# A minibinder for the strands of a phenylacetic acid degradation protein

An arginine stands out on the binding face of this phenylacetic acid degradation protein from Eubacteriales. Its charged tip can pair with carboxylates, while its hydrocarbon stem offers a surface for packing. Beside it runs a set of strands bearing valines, threonines, asparagines and a phenylalanine. All structures and binding effects described here come from computation, and none has been measured.

Target sequence: MYNDLKSAIEFFKNDKFAASTGVEILSVETGRAVCALEISQGHVNSDGFVQGGVIFTLADSAFAVAANLGTADDCCVVTTQSNINFLSPAASGRLVAEAVCVRDGHSVSVYKVTVSDETNNPIAFATFTGYKVKK

Starting 92-residue minibinder: GYFEEVFQAYAAVPRAYDSESGWRLINMQAFEVDFDDYDDDDDDDDYDDDDTEYFMTLILMSEDGNPVPIIFSIDDVEPEDLYDYVDEEVNQ

Co-folded model of the target and the binder:
């Protein structure tokens, strides 16, 4: 699938939903990825706060980038479970998501994802269980 | 049953930490994951596989409103060690 940052960026250009949301990949390595997003008018709800779905999309992207590193071309990792805790609202600026592997098995993995703003305030904390499937 | 008693022993520790430390426990969740083990053998019919692992997540909030998330496997942390583990995590 991909094995470094450059090939990950090229691969994930085809994730039109994450791309249209504005997710950018900053780094990827075994068991870890960092993604970011600049908050824009299209992300906020009627109260001016970032929609929870945007925060989840950023977290899910960081998970997907980390979990799929080095997978075979005929396989991918799909999410089977996720939980997200929204810790503080966000309204403007930049959000950063860091996905870190908590446990990795043959087909199943567990990741944690932290989402923070540019001053390191915790915005969200999520868990993801991934399952490797053949395409 | 016996399974619920094990999880109650784990849950009692963050609750005690809440009472004693000035940190507030605002969320506690447990979930299980059944890890397959294709690397070692074919395991297609074993419902009580040793690969089942239980995780807990905690969100602890400081008096200043700073949340600290914690995740651990009960395979990695014993109940008698959990109090000190939580204390170390929130004070990093």
């Amino acid at each position: 699938m991909y094995n470094d940052l450059k090939s990950a960026i090229e691969f994930f250009k085809n994730d039109k939903f994450a791309a249209s949301t504005g997710v950018e990949i900053l780094s990827v390595e075994t068991g870890r990825a960092v993604c970011a997003l600049e908050i824009s008018q299209g992300h906020v709800n009627s109260d001016g706060f970032v929609q929870g779905g945007v925060i989840f999309t950023l977290a899910d992207s960081a998970f997907a980038v980390a979990a799929n590193l080095g997978t075979a071309d005929d396989c991918c990792v799909v999410t089977t479970q996720s939980n997200i805790n929204f810790l503080s609202p966000a309204a403007s600026g930049r959000l950063v998501a860091e996905a870190v592997c908590v446990r990795d098995g043959h087909s199943v993995s567990v990741y944690k994802v932290t989402v923070s703003d540019e001053t390191n305030n915790p915005i969200a904390f999520a868990t993801f269980t991934g399952y490797k499937v053949k395409k | 049953g016996y399974f619920e008693e094990v999880f109650q022993a784990y849950a009692a520790v963050p609750r005690a930490y809440d009472s004693e430390s000035g940190w507030r426990l605002i969320n506690m969740q447990a979930f299980e994951v059944d890890f397959d083990d294709y690397d070692d053998d074919d395991d297609d019919d074993d419902y009580d596989d040793d690969d089942t692992e239980y995780f807990m997540t905690l969100i602890l909030m400081s008096e200043d409103g700073n949340p600290v998330p914690i995740i651990f496997s009960i395979d990695d942390v014993e109940p008698e060690d959990l109090y000190d583990y939580v204390d170390e995590e929130v004070n990093q």

The arginine is the target's Arg103, and it forms salt bridges with the binder's Glu53 and Asp76. The binder's Phe31, Val33, Phe35 and Phe55 cover a patch around the target's Val108 and Val110. Further along, binder residues Thr57, Ile59, Pro67 and Pro69 meet the area around the target's Leu87 and Phe125, and binder Asn27 hydrogen-bonds to target Asn85.

Every replacement is made in the binder. Each variant is compared with its parent, the best design up to that point.

## Phe35Trp and Asp76Glu

With Phe35Trp and Asp76Glu, predicted binding is essentially unchanged. In its loop, Phe35 rests on the target's Arg103 and Val108, and the larger indole also reaches Gly105, Ser109 and Val110. Glu76 keeps the salt bridge to Arg103, while the binder's Ile71 loses the target's Val102. Wider coverage brings no net gain, and the parent stays.

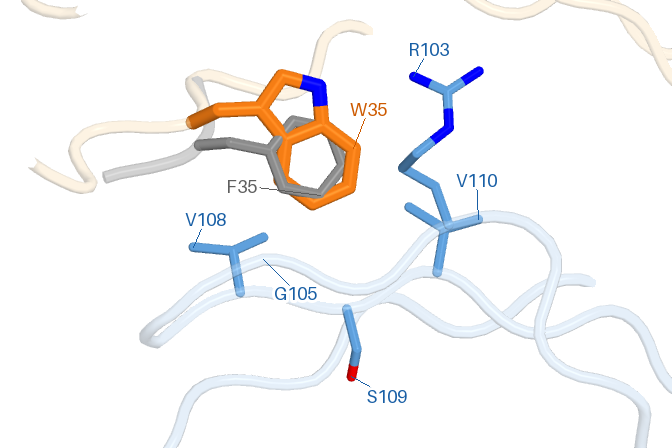
Phe35Trp beside the target's Arg103, Val108 and Val110, with the old side chain gray, the new one orange and target residues blue. The close-ups each come from a single predicted structure, whose polar contacts are dashed; some don't hold up in repeat predictions, and the text doesn't count them.

## Gln29Glu and Thr57Ile

Predicted affinity increases with Gln29Glu and Thr57Ile. On the first strand, Gln29 merely lies against the target's Asn83, whereas glutamate hydrogen-bonds to it. On the second, Thr57 touches the target's Phe125, and isoleucine extends to Asn83 and Thr127 as well. Isoleucine retains the β-branching that suits a strand while offering more nonpolar surface. Either change could be responsible, and both are carried forward.

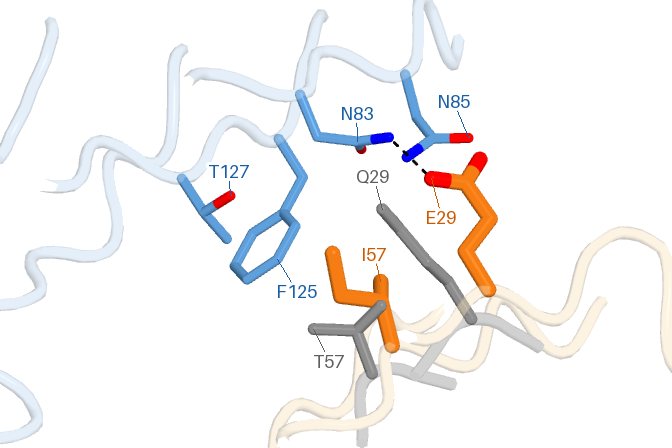
Thr57Ile and Gln29Glu with the target's Asn83, Asn85, Phe125 and Thr127.

## Gln8Ala and Tyr54Phe

Combining Gln8Ala with Tyr54Phe leaves predicted binding about the same. Position 8 lies in the first helix and position 54 in the second strand. Neither holds a steady contact with the target before or after, which probably explains the indifference. The parent is retained.

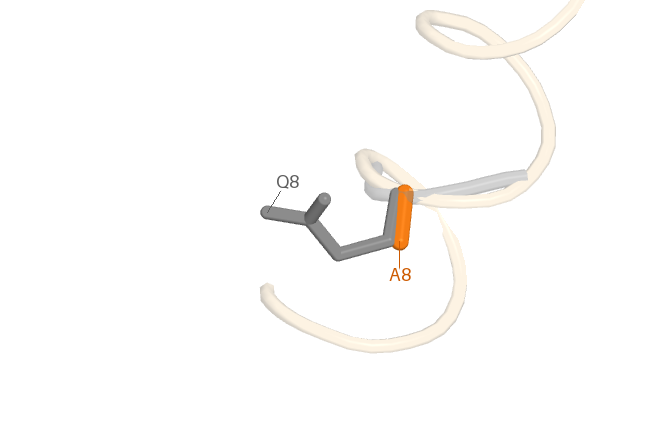
Gln8Ala, with no target residue near enough to draw.

## Asp48Leu, Met56Ala and Pro67Ile

The variant bearing Asp48Leu, Met56Ala and Pro67Ile is a comparable predicted binder to its parent. Only position 67, on the third strand, engages the target: proline touches Leu87 and Pro122, and isoleucine keeps Leu87 alone. The slightly narrower contact appears tolerable, but the set is not adopted.

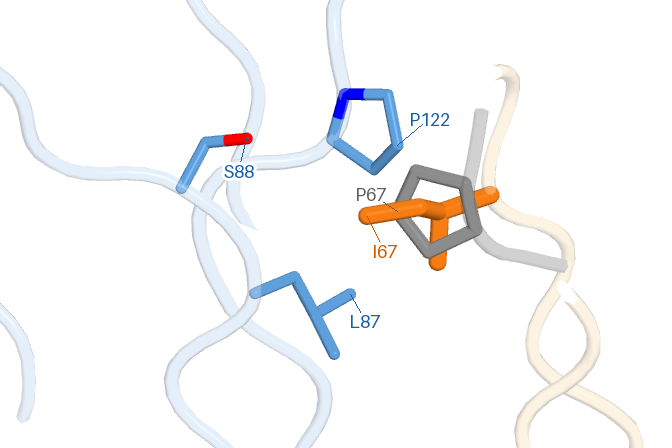
Pro67Ile near the target's Leu87, Ser88 and Pro122.

## Asp76Tyr

Asp76Tyr greatly reduces predicted binding, and the variant has no reliable docking arrangement. Tyrosine lacks the negative charge with which this loop position pairs with the target's Arg103. Since glutamate preserves the bridge and is tolerated in an earlier variant, the carboxylate seems to matter more than its exact reach. Asp76 stays.

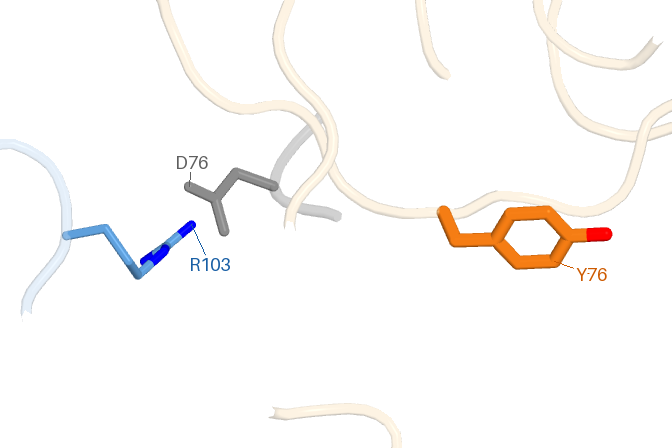
Asp76Tyr beside the target's Arg103, with the variant overlaid on the parent's pose.

## Glu29Phe and Ile71Val

Glu29Phe together with Ile71Val makes a poorer predicted binder. Phenylalanine lies against the target's Asn83 but cannot replace the hydrogen bond. On the third strand, Val71 keeps the target's Phe125 and adds Lys112. Elsewhere, binder Phe31 loses target Gln81, and binder Ile57 loses Asn83. Disruption around Asn83 is a plausible cause, although the valine may contribute. Both are discarded.

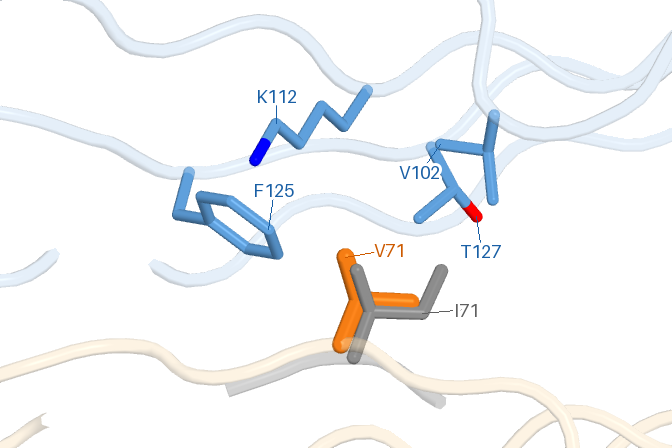
Ile71Val among the target's Val102, Lys112, Phe125 and Thr127.

## Tyr38His and Phe55Asp

Predicted affinity decreases sharply with Tyr38His and Phe55Asp, and no convincing complex emerges. In the parent, loop residue Tyr38 touches the target's Ser107, and second-strand Phe55 covers Val102, Arg103 and Val110. Aspartate might seem a natural partner for the arginine, but here it would put a charge against valines and remove a broad ring. That is the likelier cause, though the two replacements are not separated. Neither is kept.

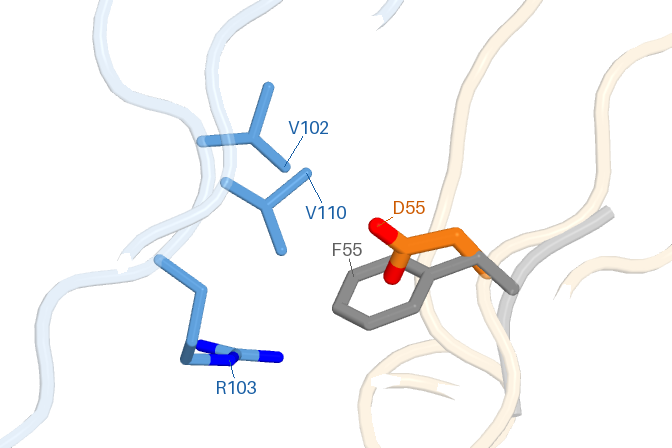
Phe55Asp against the target's Val102, Arg103 and Val110, with the variant placed on the parent's pose.

## Met56Ala, Met61Arg and Pro67Ile

Met56Ala, Met61Arg and Pro67Ile together improve predicted binding. Ile67 again keeps the target's Leu87 and gives up Pro122, and second-strand positions 56 and 61 make no lasting target contact. The new interactions arise elsewhere: binder Glu29 hydrogen-bonds to target Asn85, and binder Asp37 meets target His106.

The earlier, neutral set has Asp48Leu in place of Met61Arg. This points tentatively to an indirect effect of Arg61, perhaps dependent on its companions. All three replacements enter the parent.

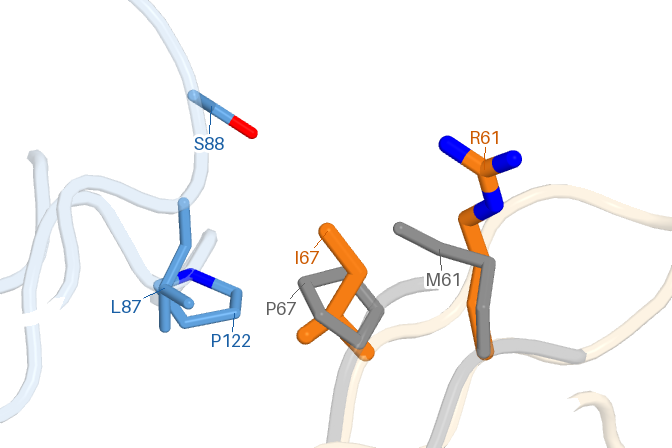
Pro67Ile and Met61Arg, with the target's Leu87, Ser88 and Pro122.

## Asp64Glu and Val90Ala

The pair Asp64Glu and Val90Ala gives a far poorer predicted binder, with no dependable pose. Neither the loop aspartate nor the second-helix valine steadily touches the target, so contacts do not explain the loss. A disturbance of the binder's own fold is possible. The parent stands.

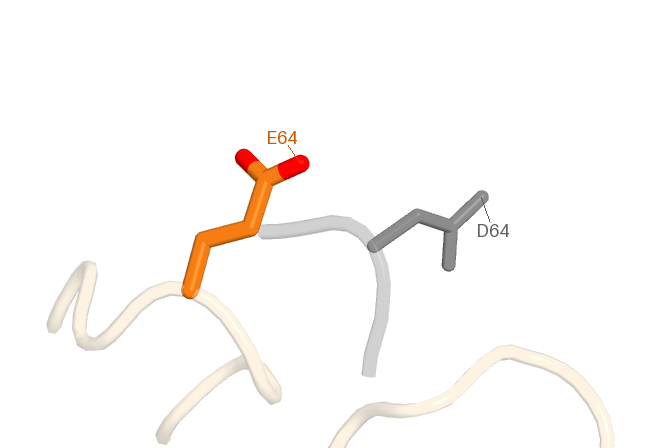
Asp64Glu, with the variant overlaid on the parent's pose and no target residue within drawing range.

## Phe35Leu and Ile57Leu

With Phe35Leu and Ile57Leu, predicted affinity falls steeply and the placement of the binder becomes uncertain. Leucine at 35 lacks the flat ring that lies on the target's Arg103 and Val108. At 57 it moves the branch point of a side chain fitted against the target's Asn83, Phe125 and Thr127. Both remain hydrophobic, suggesting that shape matters at one or both sites. The pair is dropped.

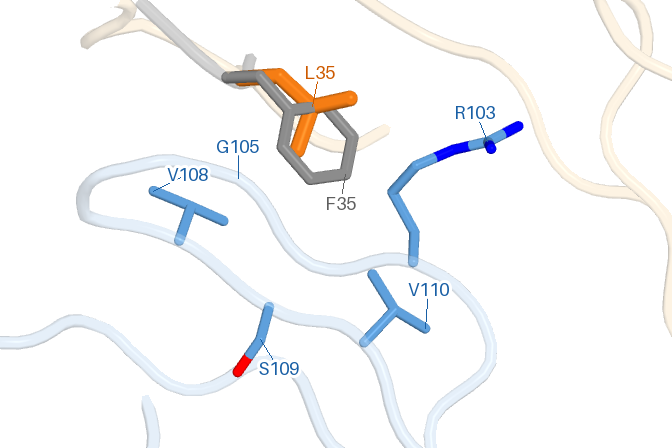
Phe35Leu near the target's Arg103, Val108 and Val110.

## Phe35His, Ile67Gln and Pro69Val

Predicted binding is strongly reduced by Phe35His, Ile67Gln and Pro69Val, again without a trustworthy pose. Histidine is a smaller, more polar ring for the target's Arg103 and Val108. Glutamine brings an amide to the target's Leu87, and valine removes the third-strand proline that rests on Phe125. Any of these could be costly, and none is retained.

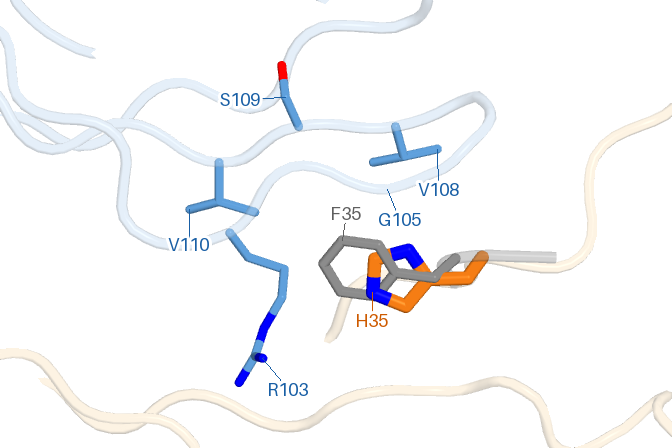
Phe35His with the target's Arg103, Val108 and Val110.

## Ile74Met

Ile74Met yields a better predicted binder. Neither side chain at this loop position makes steady contact with the target, so the interface offers no direct explanation. Flexible methionine may help settle the loop that carries the binder's Asp76. This variant becomes the parent.

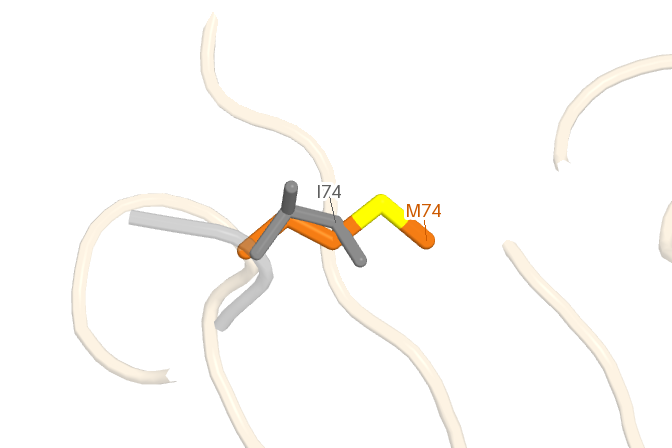
Ile74Met, with no target residue close enough to show.

## Ile71Leu

Predicted affinity decreases markedly with Ile71Leu, and no binding mode is well supported. In this parent, Ile71 sits against the target's Val102, Lys112 and Phe125. Leucine has the same volume but branches farther from the backbone, a shape that this particular parent may accommodate badly. The replacement is set aside.

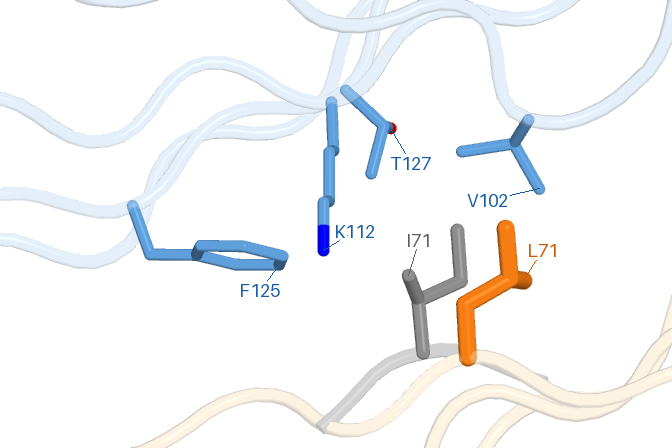
Ile71Leu among the target's Val102, Lys112, Phe125 and Thr127, with the variant superposed on the parent's pose.

## Asp48Leu

Asp48Leu alone leaves predicted binding practically unchanged. Neither residue forms a persistent target contact from this acidic loop, and removing one of its many charges seems to matter little. The parent keeps its aspartate.

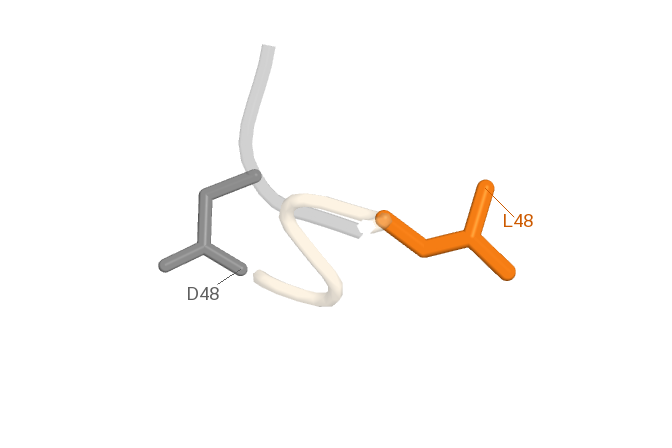
Asp48Leu, with the parent overlaid on the variant's pose and no target residue near enough to draw.

## Pro14Val, Asp18Ala, Tyr38Pro and Ile71Leu

Predicted binding is improved by the combination of Pro14Val, Asp18Ala, Tyr38Pro and Ile71Leu. Positions 14 and 18, in the first helix, have no steady target contact, though valine and alanine may make that helix more regular. Tyr38 has none in this parent either, and Pro38 only grazes the target's Tyr131. Leu71 keeps the target's Val102 and Phe125 and exchanges Lys112 for Thr127, while binder Phe55 loses Val102.

The leucine that is so costly alone is accommodated here, which suggests that its fit depends on the rest of the binder. No single replacement can be credited, and all four are carried forward.

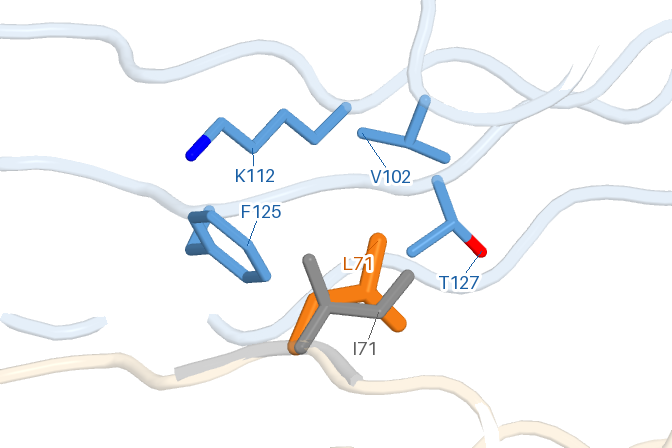
Ile71Leu with the target's Val102, Lys112, Phe125 and Thr127.

## Asp37Lys and Pro69Met

Asp37Lys with Pro69Met lowers predicted affinity. Met69 spreads from the target's Phe125 to Leu87, Thr114 and Pro122. Binder Ile67 also gains Pro122, and binder Leu71 gains Lys112. However, Lys37 loses the aspartate's contact with the target's His106. The charge reversal, or the loss of proline's backbone restraint, may outweigh the extra packing. The parent is kept.

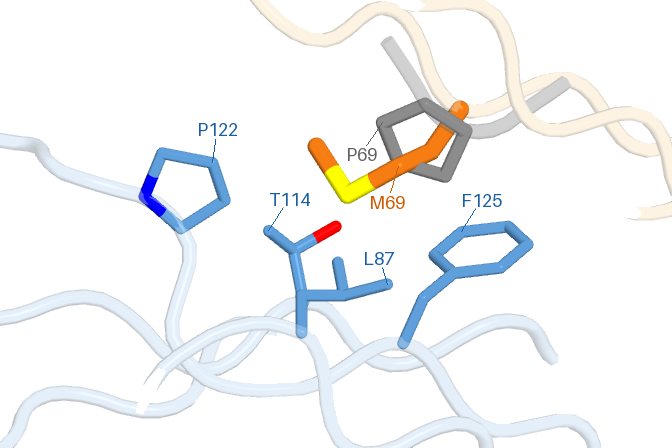
Pro69Met among the target's Leu87, Thr114, Pro122 and Phe125.

## Leu71Pro

Leu71Pro makes a much poorer predicted binder. Proline retains the target's Phe125 but reaches neither Val102 nor Thr127. It also lacks a backbone NH, so it may distort the third strand as well as leave a gap. Leu71 remains.

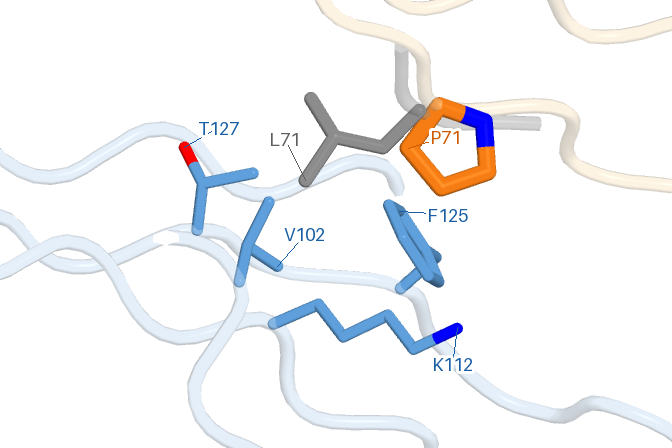
Leu71Pro near the target's Val102, Lys112, Phe125 and Thr127.

## What the target asks of a binder

The best design carries Pro14Val, Asp18Ala, Gln29Glu, Tyr38Pro, Met56Ala, Thr57Ile, Met61Arg, Pro67Ile, Ile71Leu and Ile74Met. It is a far better predicted binder than the starting design, and its interface is modelled with confidence.

Final sequence: GYFEEVFQAYAAVVRAYASESGWRLINMEAFEVDFDDPDDDDDDDDYDDDDTEYFAILILRSEDGNIVPILFSMDDVEPEDLYDYVDEEVNQ

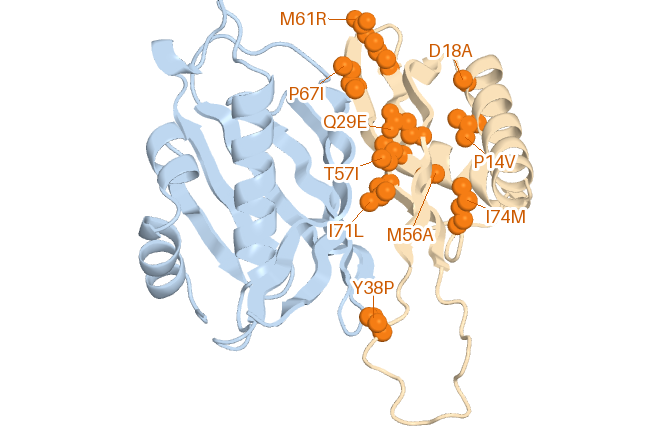
The final complex, with the target pale blue, the binder pale orange and side chains that differ from the start as orange spheres.

The predictions favor meeting both parts of the target's Arg103. Its charged tip takes carboxylates at binder positions 53 and 76, and the final design adds a hydrogen bond from Ser73. The arginine and the neighboring Val108 and Val110 suit large, nonpolar aromatic rings at binder positions 35 and 55, with Phe31 and Val33 extending the cover.

Across the target's Phe125, Thr127 and Leu87, the favored binder side chains are compact and nonpolar: Ile57, Ile59, Ile67, Pro69 and, depending on context, leucine or isoleucine at 71. The target's Asn83 and Asn85 suit hydrogen-bonding partners such as the binder's Glu29 and Asn27. Binder Glu32 adds a backbone hydrogen bond to target Gln81, and Asp37 rests on target His106.

The predictions argue against removing the charge at binder position 76 or placing proline at 71 and, less certainly, against giving up the large rings at 35 and 55 or the polar group at 29. Broader contact does not by itself improve predicted binding, and even conservative or remote replacements need judging in the design that will carry them.